Scientist: The binder, a nanobody, covers a patch of helices and loops on Shewanella chemotaxis protein CheY.

The target sequence is MRILIADDDKVSRNINRDILSLSGSVDAVVNGAEAVQIFKTALHENDPYELICLDISMPFFDGMYALEEIRSLERAKMISPEKSVKIVMVTSSSDRRDILNVRGKCNGYLLKPLSTGSMEKLLNRFKELKH

The starting nanobody is QVQLQESGGGLVQAGGSLRLSCAASGRTSNIIAIGWFRQAPGKEREFVAAILLALDVTNYADSVKGRFTISRDNAKNTVYLQMNSLKPEDTAVYYCAALVLYANGEVETYWGQGTQVTVSS

A model of the two together, with the target as the first chain:
């Protein structure tokens, strides 16, 4: 599984990398604009990411920016919903507004700090849907 | 280690234009993005626009799309905010901010002092 993390906080980024490395190869970036560009490059090279974990709160180019841009790129390339990348939004907040803003655009929503338990449960759900 | 100096603010009539400048100095080689935020009296600071320097990728708040343009001068470590079709609602102190990525993986934001923009009706 090829996995992308976007998180501007070094400690959080390293923890998420360690957890997700149990499930695949992990690339990490520090903002939403880099996340969009590396996703686009991987798609062009026919080696797309299967999972992207986006921190919502990042400076300048946040998780919402990346989510919207990635979904827009998929629509422009006629990628069907079942072939679209799995996107999990990660936040330090359970704010209802954040949940409503991402509902229907992403595949999952997790609170920091991430755990192997919460991540494993989500990944098992995605493996069943892959059928 | 990064200093930011804003200029170009002032008083302008509604419908008018201003161009803000942000000059970066100090240890500028680690800057990956520069952007603009604004704060009106009694309101929280809000994002306006940003540019990712390596790729010239831009981001805009919905409230300014189509009216504001962020750009840079590659030779001078200077970023501009061209503000057209200004409205009284654009009245705020405008802050330049720089996103820095260090070799050890730390990310840090540096802020300028701010420049006042006042749009009269």
């Amino acid at each position: 599984m090829r996995i992308l993390i976007a998180d501007d906080d070094k400690v959080s980024r390293n923890i998420n990398r360690d957890i997700l490395s149990l499930s695949g190869s992990v690339d990490a970036v520090v903002n939403g604009a880099e996340a969009v560009q590396i996703f686009k490059t991987a798609l062009h090279e026919n080696d797309p990411y299967e999972l992207i974990c986006l921190d919502i709160s990042m400076p300048f180019f946040d998780g919402m920016y990346a989510l919207e841009e990635i979904r827009s790129l998929e629509r422009a390339k006629m990628i069907s919903p079942e072939k679209s990348v799995k996107i999990v939004m990660v936040t330090s907040s359970s704010d209802r507004r954040d949940i409503l803003n991402v509902r229907g655009k992403c595949n999952g929503y997790l609170l920091k700090p991430l755990s192997t338990g919460s991540m494993e449960k989500l990944l098992n759900r995605f493996k069943e849907l892959k059928h | 280690q990064v200093q930011l100096q804003e200029s170009g603010g002032g008083l302008v009539q509604a419908g008018g234009s201003l161009r803000l400048s942000c000059a970066a100095s100090g240890r500028t080689s680690n800057i990956i993005a520069i952007g603009w935020f604004r704060q009106a009296p009694g309101k929280e600071r809000e994002f306006v626009a940003a540019i990712l320097l390596a790729l010239d990728v831009t981001n805009y708040a919905d409230s300014v799309k189509g009216r504001f343009t962020i750009s840079r001068d590659n030779a001078k470590n200077t970023v501009y905010l061209q503000m057209n079709s200004l409205k009284p609602e654009d009245t705020a102190v405008y802050y330049c901010a720089a996103l820095v990525l260090y070799a050890n993986g730390e990310v840090e934001t540096y802020w300028g002092q701010g420049t006042q923009v006042t749009v009269s009706s």

What does that patch offer?

Colleague: Numbering each chain sequentially, the target presents a hydrophobic loop bearing Pro59, Phe60 and Phe61, and a more polar stretch including Asp8, Lys10, Arg13, Asn31 and Glu34. All structures and outcomes here are predictions, untested by experiment.

Scientist: What does A33I do in CDR1?

Colleague: Predicted affinity decreases sharply. The binder's Ala33 rests against target Phe60, but isoleucine yields no reliable pose. Crowding in these particular surroundings is only a guess.

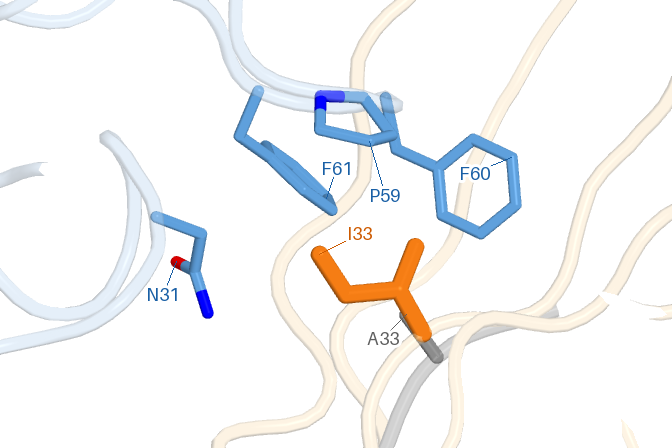
A33I overlaid on the earlier pose, with the old side chain gray, the new orange, and target Asn31, Pro59, Phe60 and Phe61 blue. Only one of the repeated predictions is pictured each time, with dashes for its possible hydrogen bonds; only those that persist from model to model count as bonds in the text.

Scientist: And A50M with L55I, in CDR2?

Colleague: Again, a large decrease in predicted affinity. Ala50 originally meets target Phe60 and Phe61, and Leu55 meets Gln37. Methionine may be too bulky, but the pose is uncertain and neither replacement is isolated.

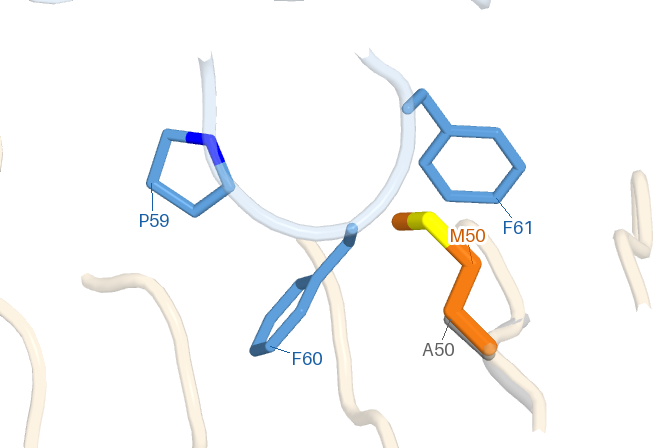
A50M overlaid on the earlier pose, beside target Pro59, Phe60 and Phe61.

Scientist: What about L99I and T109V in CDR3?

Colleague: Predicted affinity decreases. Isoleucine lies against target Pro59 and Phe60 as leucine does, and position 109 still only grazes Pro59, so the contacts offer no explanation.

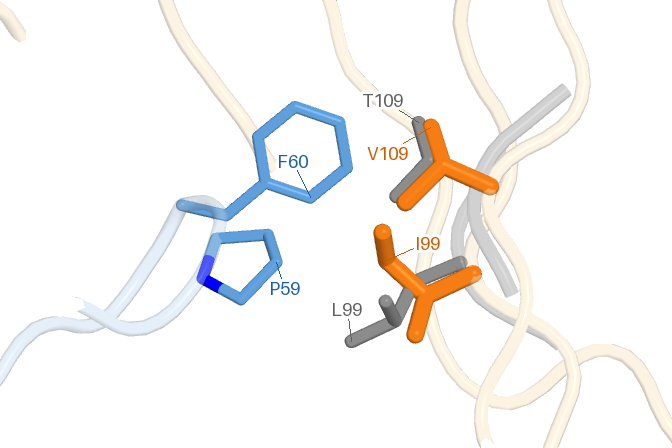
L99I and T109V beside target Pro59 and Phe60.

Scientist: And L99I alone?

Colleague: That suffices to decrease predicted affinity. Its target partners remain Pro59 and Phe60, so perhaps branching nearer the backbone fits less comfortably.

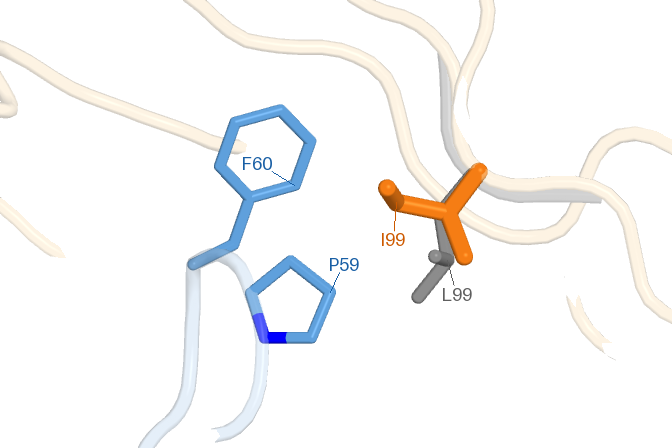
L99I beside target Pro59 and Phe60.

Scientist: Suppose a design combines I32V, A97S, L99I and L101A?

Colleague: Predicted affinity decreases steeply. Binder positions 97 and 99 keep their partners, but shortening Leu101 removes packing on target Val30, position 32 loses its faint contacts, and Val107 leaves target Asp8. Those losses plausibly add to the cost of L99I.

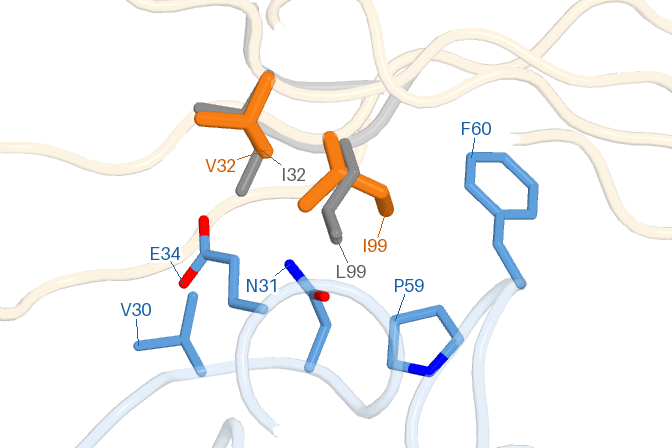
L99I and I32V near target Val30, Asn31, Glu34, Pro59 and Phe60.

Scientist: How about L55N, N104A, G105D and E106L?

Colleague: The decrease in predicted affinity is large, with no dependable pose. Originally, Leu55 touches target Gln37, Glu106 touches Lys10, and the backbones of Asn104 and Gly105 hydrogen-bond to Lys10 and Arg13. Replacing flexible glycine might distort CDR3, but the cause is unresolved.

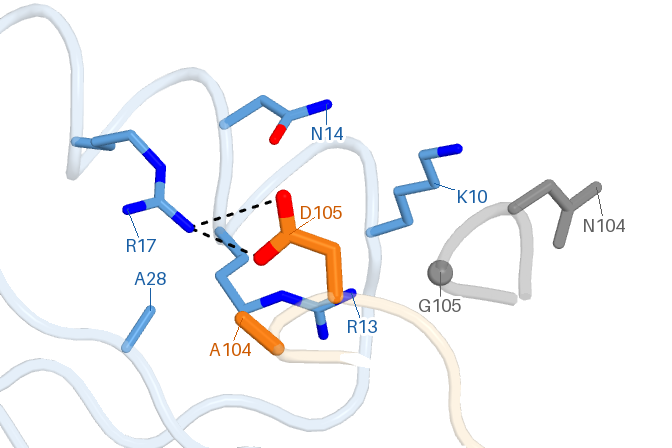
G105D and N104A near target Lys10, Arg13, Asn14, Arg17 and Ala28.

Scientist: What happens with N104T?

Colleague: Predicted affinity holds steady. The hydrogen bond to target Lys10 persists, and since it uses the binder's backbone, the side chain probably matters little to it.

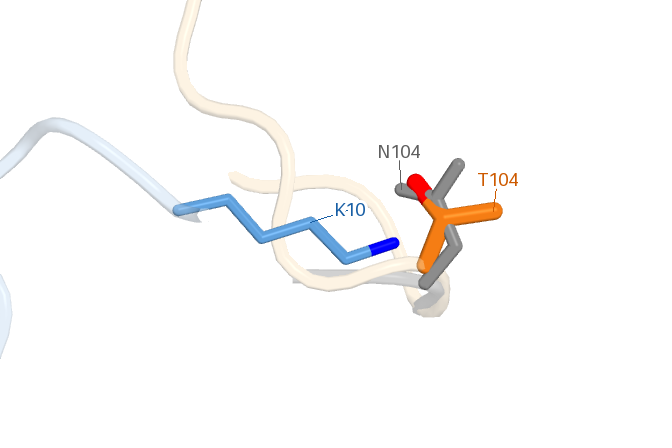
N104T beside target Lys10.

Scientist: And L101V, N104G, G105Q and V107T together?

Colleague: They decrease predicted affinity. Gln105 keeps its bond to target Arg13 and touches Val30, while it and Thr107 add hydrogen bonds to the target backbone at Ala28 and Asp8, respectively. However, Val101 only brushes Val30, Gly104 loses the Lys10 bond, and Leu99 leaves Pro59. The new bonds apparently cannot compensate.

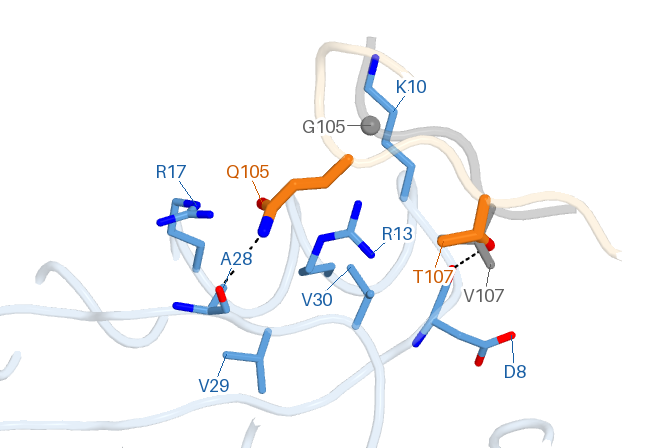
G105Q and V107T near target Asp8, Lys10, Arg13, Arg17, Ala28, Val29 and Val30.

Scientist: What does L99Q do?

Colleague: Predicted affinity increases, making this design the current lead. Glutamine gives up target Pro59 but stays against Phe60 and hydrogen-bonds to Asn31, which neither leucine's nor isoleucine's side chain can do. That likely suits this boundary between oily and polar surface. Binder Thr109 also settles onto Phe60, while binder Ala33 eases away.

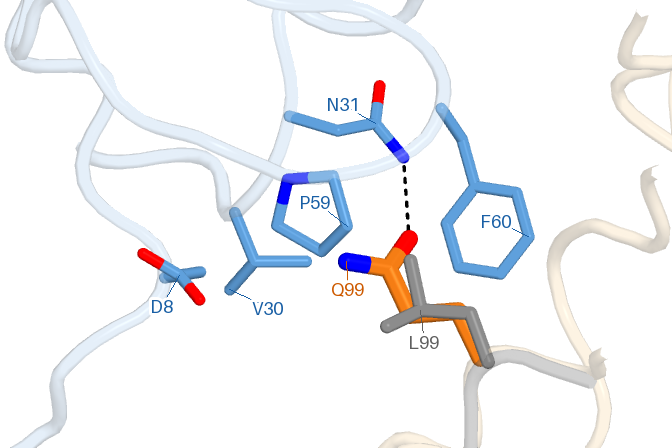
L99Q near target Asp8, Val30, Asn31, Pro59 and Phe60.

Scientist: What if the current lead takes N104D?

Colleague: There is no real change in predicted affinity, so Asn104 stays. Aspartate keeps the backbone bond to target Lys10 and adds a salt bridge, whose benefit may be offset by shedding water.

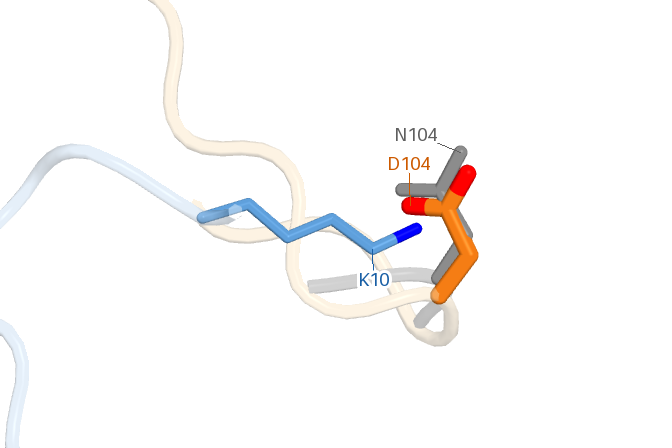
N104D beside target Lys10.

Scientist: And N59I, A97S, L101I and T109K?

Colleague: Predicted affinity decreases heavily. Binder Asn59 hydrogen-bonds to the backbone of target Phe60 and touches Phe61 and Tyr65; isoleucine abandons all that for target Ala33. Binder Phe47 shifts from Phe60 to Phe61, and Ile101 hardly reaches Val30. Ser97 retains Phe60 and Lys109 bonds to Pro59's backbone, but the interface seems to have slipped.

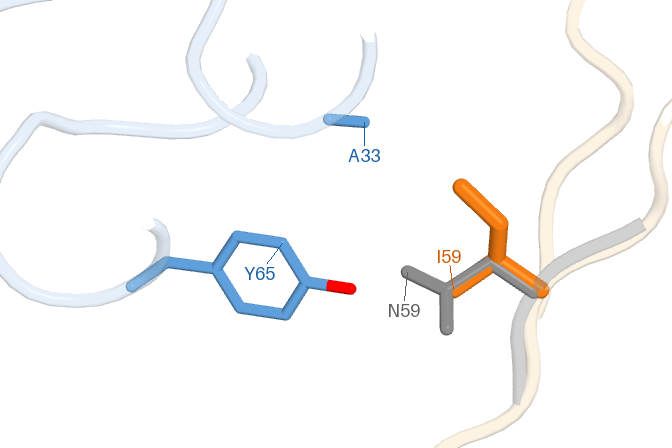
N59I with the old binder overlaid on the new pose, near target Ala33 and Tyr65.

Scientist: What about A33I with L101R?

Colleague: This pair increases predicted affinity and becomes the current lead. Where alanine only skims the target's aromatic rings, Ile33 nestles against Asn31, Phe60 and Phe61. Arg101 trades packing on Val30 for a salt bridge with target Glu34. Since A33I fares badly in the starting design, its effect seems to depend on Gln99, Arg101 or both.

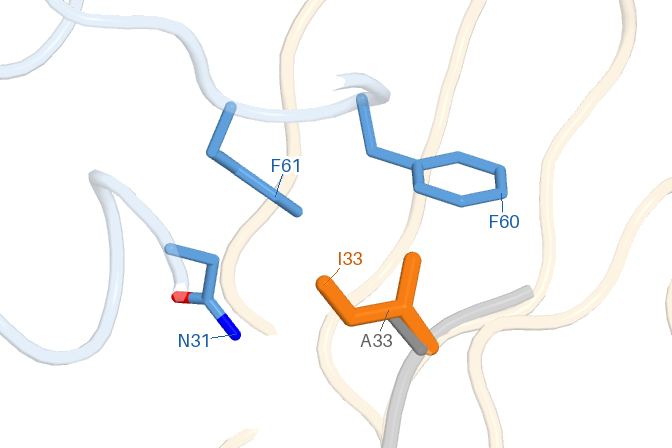
A33I beside target Asn31, Phe60 and Phe61.

Scientist: How does a design with I33A, A50V, N104S and G105R fare?

Colleague: Its predicted affinity decreases greatly. Binder Ala33 keeps only target Phe60, Val50 retains both rings, and Ser104 drifts off Lys10. Arg105 gains a backbone bond to target Arg13 but approaches Arg17, where like charges may repel. Binder Asn59 also loses its bond to Phe60, so several causes are possible.

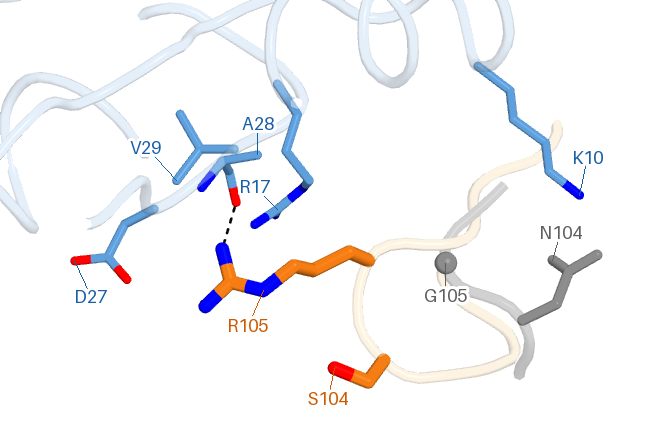
G105R and N104S near target Lys10, Arg17, Asp27, Ala28 and Val29.

Scientist: And A97T with T109M?

Colleague: Predicted affinity is essentially unchanged, and neither is kept. Both positions stay against target Phe60, and methionine also reaches Pro59. This edge seems to tolerate extra bulk without rewarding it.

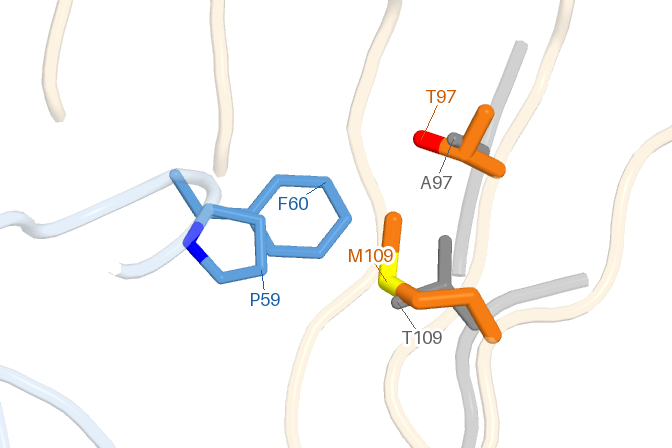
T109M and A97T beside target Pro59 and Phe60.

Scientist: What about I33F, L55S, A97I and T109D?

Colleague: A large decrease in predicted affinity follows. Phe33 keeps both target rings but loses Asn31, and Ser55 lets go of Gln37. Ile97 stays on Phe60, whereas Asp109 and Gln99 leave it. Poorer packing probably outweighs a new salt bridge between binder Glu106 and target Arg13.

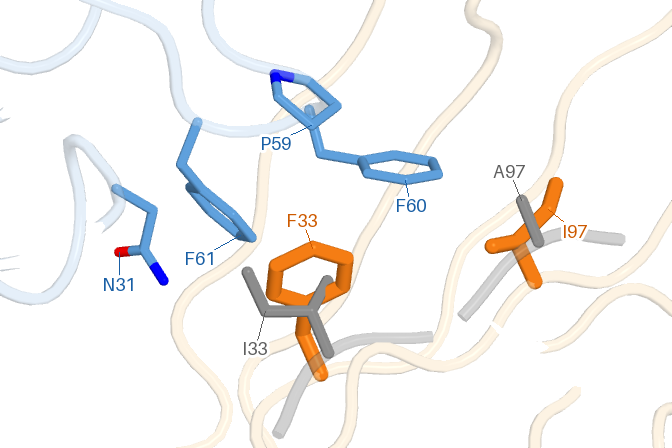
I33F and A97I near target Asn31, Pro59, Phe60 and Phe61.

Scientist: And I34V, L52A, N104D and E106D?

Colleague: Predicted affinity increases, so all four enter the current lead. Asp104 turns a glancing contact with target Lys10 into a salt bridge, Asp106 stays against Lys10, and Val34 remains peripheral. Ala52 keeps Phe61 but releases target Ala33. Its smaller size may let CDR2 settle, since binder Leu55 gains target Ala33 and Glu34, and Val57 gains Phe61. No single replacement can take the credit, especially as N104D alone is neutral in an earlier design.

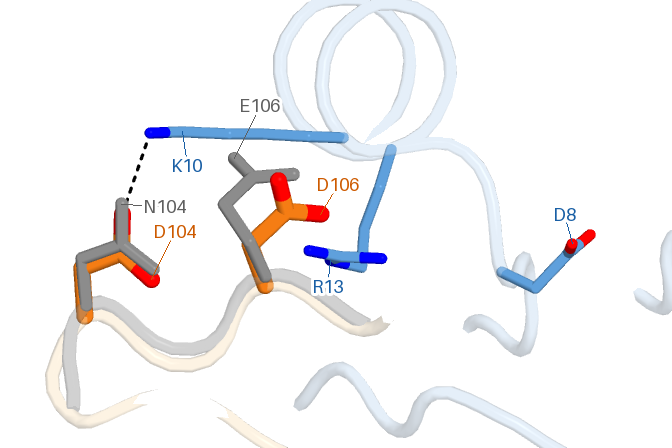
E106D and N104D near target Asp8, Lys10 and Arg13.

Scientist: Which design comes out best overall?

Colleague: That last one, with far higher predicted affinity than the start and a confidently modelled interface. It carries A33I, I34V, L52A, L99Q, L101R, N104D and E106D.

Its sequence is QVQLQESGGGLVQAGGSLRLSCAASGRTSNIIIVGWFRQAPGKEREFVAAIALALDVTNYADSVKGRFTISRDNAKNTVYLQMNSLKPEDTAVYYCAAQVRYADGDVETYWGQGTQVTVSS

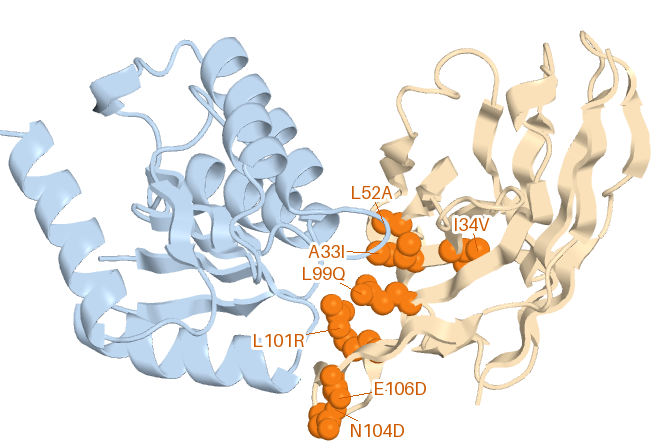
The final complex, with the target pale blue, the binder pale orange, and side chains differing from the start as orange spheres.

Scientist: So what does this target want from a binder?

Colleague: The predictions favor a snug hydrophobic cradle for target Phe60 and Phe61, built from the binder's Ile33, Val57, framework Phe37 and Phe47, and small alanines at 50, 52 and 97, with Leu55 against the neighboring helix. Around it they favor matched polar partners: binder Asn59 for Phe60's backbone, Gln99 for Asn31, Arg101 for Glu34, and, less certainly, aspartates near Lys10.

They disfavor isoleucine at binder position 99, or at 33 without the accompanying CDR3 replacements. Designs that enlarge Ala50, replace Gly105, remove Asn59 or make Leu55 polar also fare poorly, though that evidence comes only from combined replacements.